A nanobody against an OmpA family protein

An arginine, long and positively charged, stands on a helix of our target beside a run of small and hydrophobic residues. The target is an OmpA family protein from Pseudenhygromyxa sp. WMMC2535, possibly just one domain of it, and the binder is a nanobody. Every structure here, and every gain or loss in binding, comes from computation, with no measurement to confirm it.

The target sequence is: MQVTAVVVDAGIIEACGIQSNNAYFDYDSAKLDPATRALLSEIADCFDDGPLAGEGLELIGHADPRGSDEYNLELGESRAQSVARVLIANGMSPTHVEVESQGEALAHEDPERWPEDRRVDVRLGS

The starting nanobody is: QVQLVESGGGLVQVGGSLRLSCVVSGSVSNIVSIGWYRQAPGKRREMVADIFNDGYKFYAGSVKGRFTISRDNAKKTSYLQMNNVKPEDTGVYYCRLASDDDYWGQGTQVTVSS

Modelled complex:
């Protein structure tokens, strides 16, 4: 079971007053561990009626380099979409959540670093 | 004009069951999800369950295993089946339609008595 990291931009952490922790979820499950659910809920609250209300949020999915470019692009998008669903379920407007995928474009060559490539970046949109 | 109307609320005993319905009327484009939220007096409104257009379902940890969300796309209706209810489930339950615009119903009261 592959675990995907959720990596939140420092600007969001600071503006929303979020405790800085990486969070993880099972890619193939709609369920997230409590820490990941709490993190995404805090982000959603912050963008819904908190300090970043009215701002947009960008989710960028990534994959390690195994598989084809096309497969990894779709995988990154699916990862980002899974995070988007949690944010929307916690109150964010769908129009404020942008989903993108870089696939394997930024993946590491060293296999020991591939867990770092399996991630969704959460950035302030612009 | 889009309108969300909740029904099915009321008084229910601890351990009992209740089914809420949310009927969407009017034209809505780009529906992303239909969800249920609740608010107890003095507390923030919290997510209870959400069902996405691709079938993904999400539940708050406090209701998982007890509540079931479903939808009937032909009837534009979302359902929340509440089983084994607890006093902390008391609150006003709101239906939300997440689309290009967010739409909310007026709410239906659920009161769990011992």
């Amino acid at each position: 079971m592959q675990v995907t990291a959720v990596v939140v931009d420092a600007g969001i952490i600071e503006a929303c007053g979020i405790q800085s922790n990486n969070a993880y979820f099972d890619y193939d499950s709609a369920k997230l561990d409590p820490a990941t659910r709490a993190l995404l809920s805090e982000i959603a609250d912050c963008f819904d009626d908190g300090p970043l209300a009215g701002e947009g949020l960008e989710l960028i999915g990534h994959a390690d380099p195994r598989g084809s470019d096309e497969y990894n692009l779709e995988l990154g998008e699916s990862r980002a979409q899974s995070v988007a669903r949690v944010l929307i379920a916690n109150g964010m407007s769908p129009t404020h959540v942008e989903v993108e995928s870089q696939g394997e474009a930024l993946a590491h060559e060293d296999p020991e670093r591939w867990p770092e490539d399996r991630r969704v970046d959460v950035r302030l949109g612009s | 004009q889009v309108q969300l109307v909740e029904s099915g609320g009321g008084l229910v005993q601890v351990g009992g069951s209740l089914r809420l319905s949310c009927v969407v009327s009017g034209s809505v484009s780009n529906i992303v999800s239909i969800g249920w939220y609740r608010q107890a007096p003095g507390k923030r409104r919290e997510m209870v369950a959400d069902i996405f257009n691709d079938g993904y379902k999400f539940y708050a940890g406090s209701v998982k295993g007890r509540f079931t969300i479903s939808r009937d796309n032909a009837k534009k209706t979302s359902y929340l089946q509440m089983n084994n209810v607890k006093p902390e489930d008391t609150g006003v339950y709101y239906c939300r339609l997440a689309s290009d615009d967010d739409y909310w119903g007026q709410g239906t009261q659920v009161t769990v008595s011992s």

Numbering runs sequentially along each chain, not by an antibody scheme. Our arginine is the target's R85. Its helix continues through V86, I88 and A89, then turns through G91, M92 and S93 toward P94. The target's R37 sits on another helix. Each mutant is compared with the working design, the best so far, which begins as the starting nanobody.

We begin in the binder's CDR2 with D54T and Y59F. D54 forms a salt bridge with the target's R85, and the backbone of Y59 hydrogen-bonds to the target's R37. The pair is predicted to be strongly deleterious, and the mutant has no reliable docked position. Phenylalanine keeps the backbone while threonine drops the charge, so suspicion falls on D54T, though the edits are not separated.

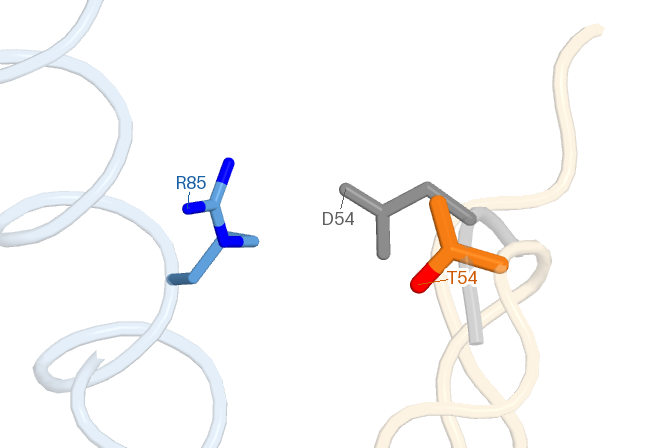
D54T beside the target's R85, with the old side chain gray, the new one orange and target residues blue. The close-ups each come from a single predicted structure, whose polar contacts are dashed; the description keeps to bonds found in a majority of the models.

Next come V32K in CDR1 and F52Y in CDR2. V32 rests against the target's P94, and F52 against its R85 and I88. This mutant is also predicted to be strongly deleterious, with its placement uncertain. Both edits bring polar groups to largely nonpolar contacts, and either could be responsible.

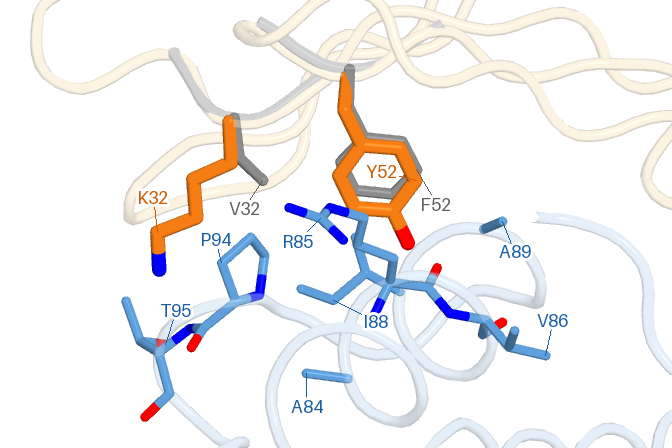
F52Y and V32K, laid onto the earlier design's pose, with target residues including R85, I88 and P94.

Now take Y56W and F58L, both in CDR2. Y56 lies against the target's R85, and F58 covers R85 and V86. The prediction is neutral, so the working design stays. W56 still meets R85, L58 keeps only V86, and the binder's M47 gains the target's A89. Gains and losses may roughly cancel.

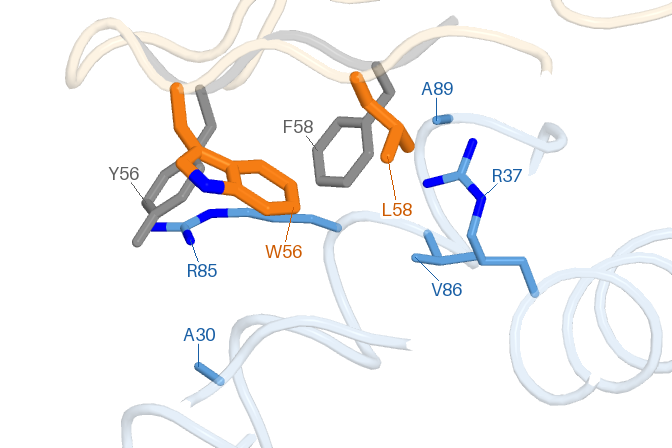
F58L and Y56W with the target's A30, R37, R85, V86 and A89.

D54A, on its own, replaces the binder's salt-bridge partner for R85. It is predicted to be severely deleterious, and no dependable complex emerges. With just a carboxylate removed, we can infer that this charge pair helps anchor the nanobody.

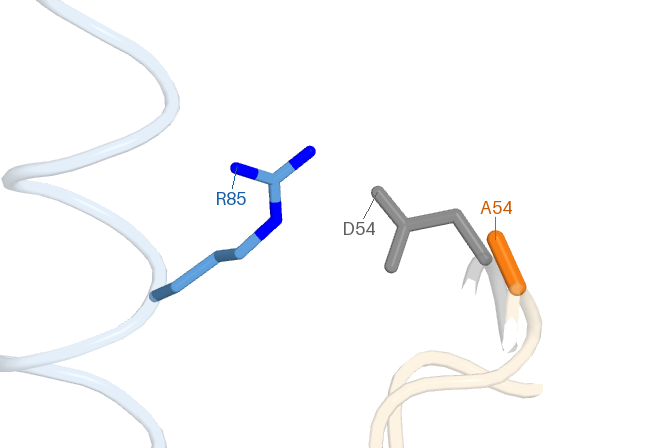
D54A, laid onto the earlier design's pose, beside the target's R85.

The next mutant combines Y56F with F58L, editing the tyrosine on the target's R85 and the phenylalanine on R85 and V86. It is predicted to be beneficial and becomes the working design. F56 contacts the target's A30 as well as R85, L58 meets R85 and V86, and the binder's M47 again reaches A89. The earlier neutral mutant differs only at position 56, so alongside L58, phenylalanine is preferred to tryptophan, perhaps because the smaller ring fits more easily.

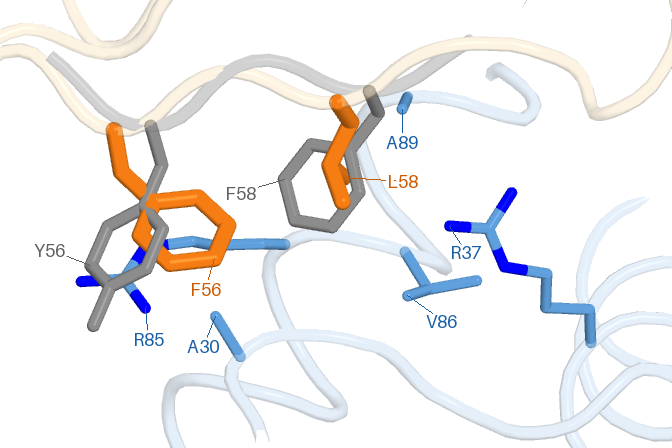
F58L and Y56F with the target's A30, R37, R85, V86 and A89.

Consider D54G, Y59R and R96G together. D54 pairs with the target's R85, and Y59 lies by R37. R96, in CDR3, hydrogen-bonds to the target's backbone at I88 and M92 and leans on G91. The predicted effect is heavily deleterious, with no trustworthy binding geometry. Losing D54 could suffice, so we learn little about the other edits.

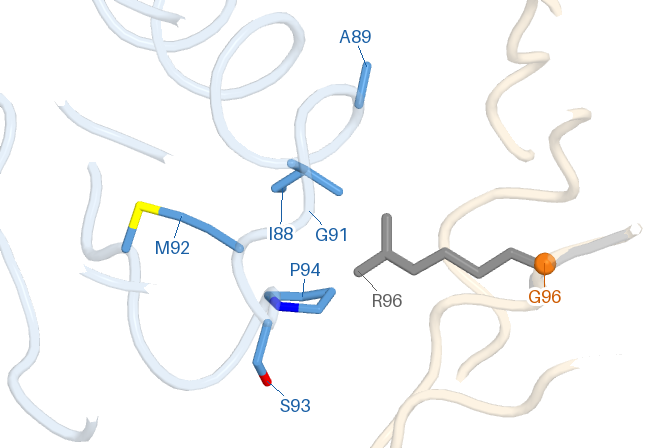
R96G, laid onto the earlier design's pose, with the target's I88, A89 and G91 through P94.

V32T edits the binder's valine that sits against the target's P94. This is predicted to be strongly deleterious, and the nanobody cannot be placed with confidence. Threonine has nearly the shape of valine, with a hydroxyl for a methyl. That may suit a proline ring less well, but the contacts do not explain so large a loss.

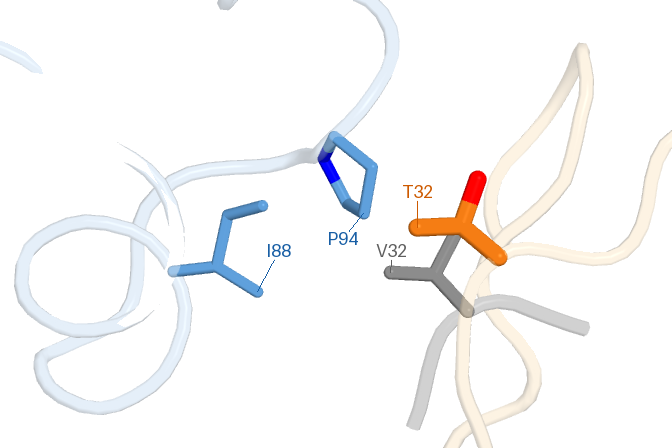
V32T with the target's I88 and P94.

We turn to S33I, F52Y and R96F. S33, in CDR1, only grazes the target's I88, F52 lies on R85 and I88, and R96 bonds to the backbone where the helix ends. Together they are predicted to be strongly deleterious, again without a reliable pose. Phenylalanine cannot make arginine's side-chain hydrogen bonds, and the other edits add bulk near I88, but we cannot apportion the blame.

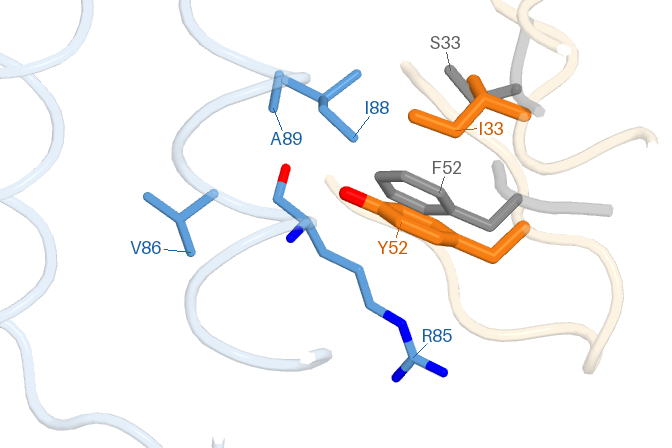
F52Y and S33I with the target's R85, V86, I88 and A89.

I34V shortens a CDR1 residue that has no consistent contact with the target. The edit is predicted to be neutral and is not kept. Valine also stays clear of the target, which probably explains the indifference.

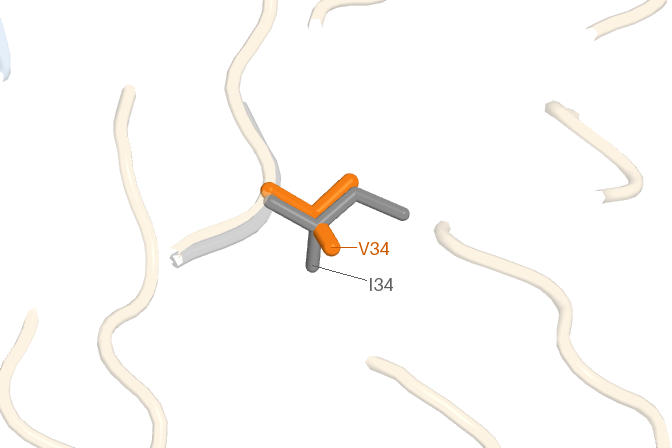
I34V, with no target residue close enough to be drawn.

D50V changes a CDR2 aspartate lying against the target's A89. The predicted effect is beneficial, and this becomes the working design. V50 keeps the A89 contact, while the binder's V32 gains the target's I88 and its framework R44 forms a salt bridge with the target's D49. An alanine methyl offers a carboxylate nothing to pair with, so a small hydrophobic residue is likely the better neighbor.

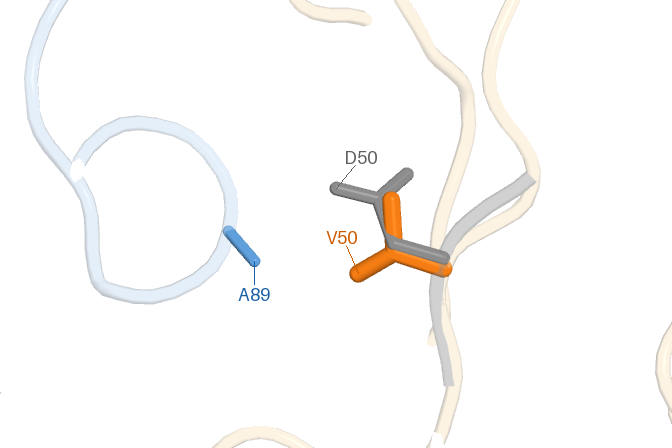
D50V beside the target's A89.

On that background come S33A, N53T and L58E. S33 brushes the target's I88, N53 in CDR2 has no lasting contact, and L58 lies on R85 and V86. The combination is predicted to be beneficial, and all three edits enter the working design. E58 forms a salt bridge with the target's R37 and contacts A89. A33 and T53 make no consistent contact, and the binder's V32 and M47 lose I88 and A89, respectively. The new charge pair is a plausible source of the gain, though it is not tested alone.

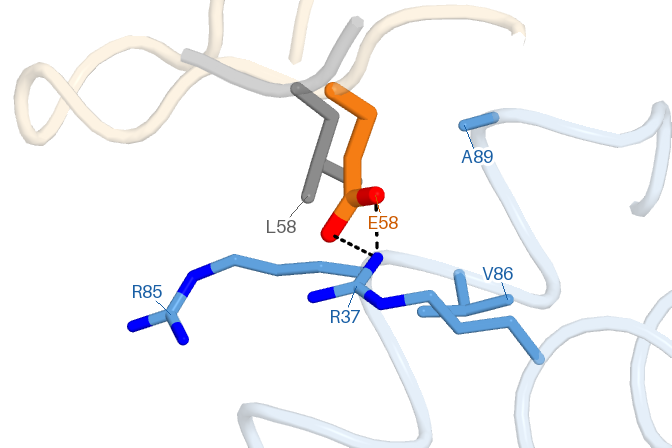
L58E with the target's R37, R85, V86 and A89.

Now V32T is made in this working design, where valine still rests on the target's P94. Here it is predicted to be neutral, and we keep valine. T32 holds the P94 contact. The same edit was very costly earlier, so its effect depends on the background. Perhaps the intervening edits steady the interface enough to tolerate a hydroxyl.

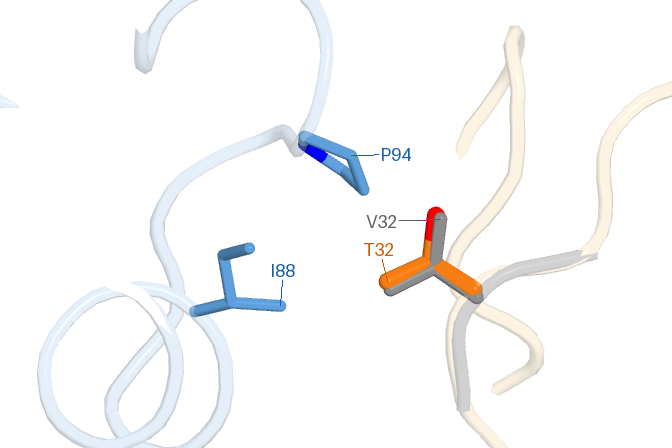
V32T with the target's I88 and P94.

Next we have E58M, S99P and D100N. E58 pairs with the target's R37 and touches A89. In CDR3, S99 skims the target's S93, P94 and T95, and D100 skims S93 and T95. The mutant is predicted to be strongly deleterious. M58 lies on R85, V86 and A89 but cannot form the salt bridge, while P99 and N100 remain peripheral. The lost charge pair is a likely cost, although proline could also distort CDR3.

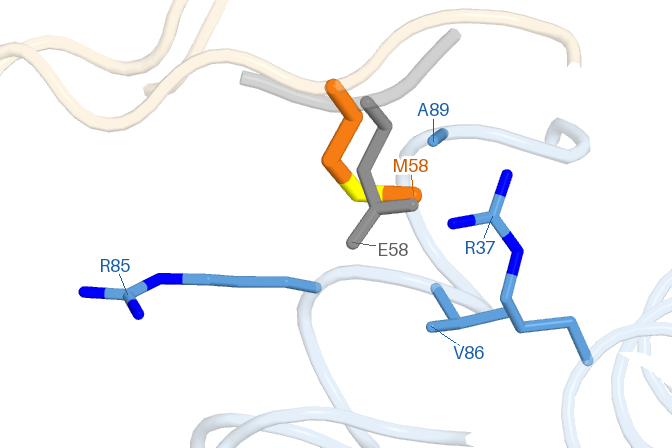
E58M with the target's R37, R85, V86 and A89.

V32I and R96K are chemically conservative edits. V32 contacts the target's P94, and R96 now hydrogen-bonds to the backbone of I88, G91 and M92. The pair is predicted to be deleterious. I32 still meets P94, but K96 loses those bonds and only grazes G91. Lysine keeps the charge yet lacks the broad guanidinium group that can span several backbone oxygens. That is the likelier cause, though V32I may contribute.

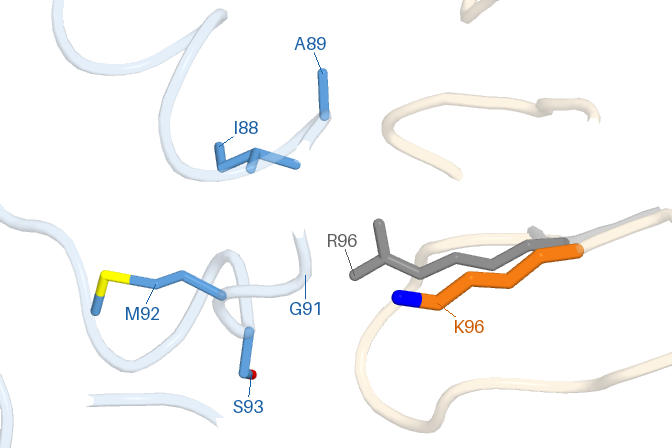
R96K with the target's I88, A89, G91, M92 and S93.

F52V replaces the binder's ring that now covers the target's R85, I88 and A89. The predicted outcome is strongly deleterious. V52 reaches only R85, and new contacts from the binder's V32 to I88 and E58 to R37 do not compensate. Valine is apparently too short to cover this face of the helix.

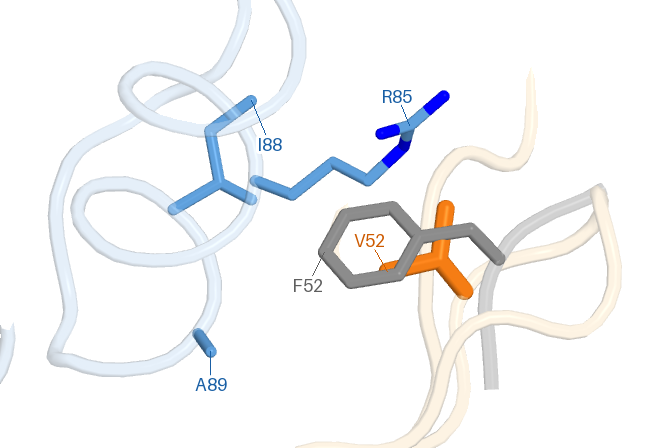
F52V with the target's R85, I88 and A89.

V50M and A98V enlarge the binder's V50, on the target's A89, and its CDR3 residue A98, on P94. They are predicted to be strongly deleterious. Both new side chains keep their partners and add I88, and the binder's M47 regains A89. The added contacts do not explain the loss, though crowding around I88 is possible.

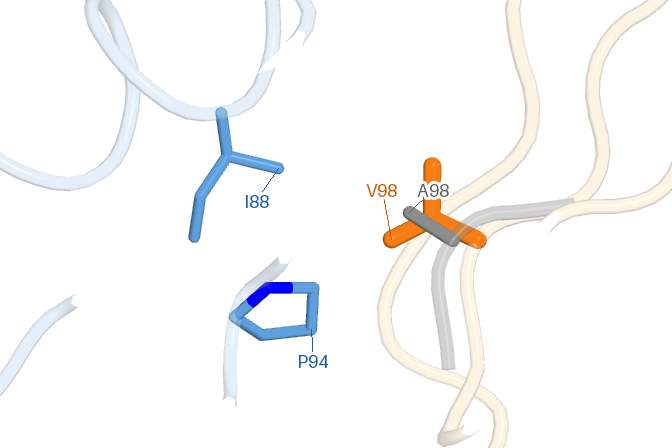
A98V with the target's I88 and P94.

The best design overall carries S33A, D50V, N53T, Y56F and F58E, the last reached by way of leucine. It is predicted to bind far better than the start, with a confidently modelled interface.

Its sequence is: QVQLVESGGGLVQVGGSLRLSCVVSGSVSNIVAIGWYRQAPGKRREMVAVIFTDGFKEYAGSVKGRFTISRDNAKKTSYLQMNNVKPEDTGVYYCRLASDDDYWGQGTQVTVSS

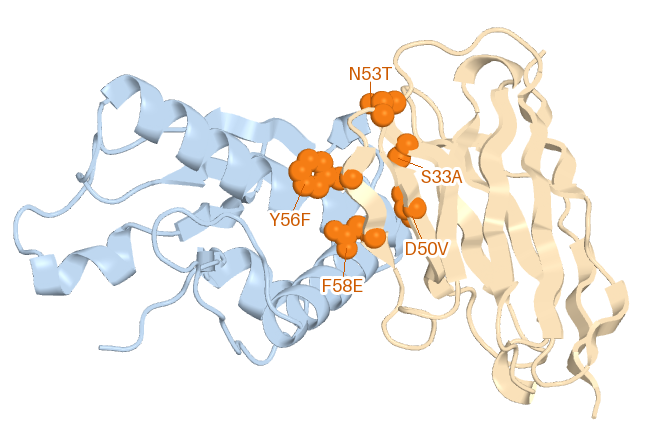
The final complex, with the target pale blue, the binder pale orange and side chains that differ from the start as orange spheres.

So what does this target want? The predictions favor acidic partners for its arginines, with the binder's D54 on R85 and, less directly shown, E58 on R37. They favor phenylalanines at binder positions 52 and 56, with F52 spanning the helix and F56 beside R85. The target's A89 suits a small hydrophobic residue at position 50, and its backbone takes a hydrogen bond from the binder's framework Y37. The end of the helix appears to want the binder's R96 for its backbone bonds, and the target's P94 sits well against the compact V32 and A98.

The predictions argue against removing the charge at binder position 54, shrinking F52 or enlarging positions 50 and 98 together. Every mutant that replaces R96 or puts tyrosine at position 52 also fares worse, though always with other edits present. Threonine at position 32 is tolerated in only one of the backgrounds tried, so valine is the safer choice.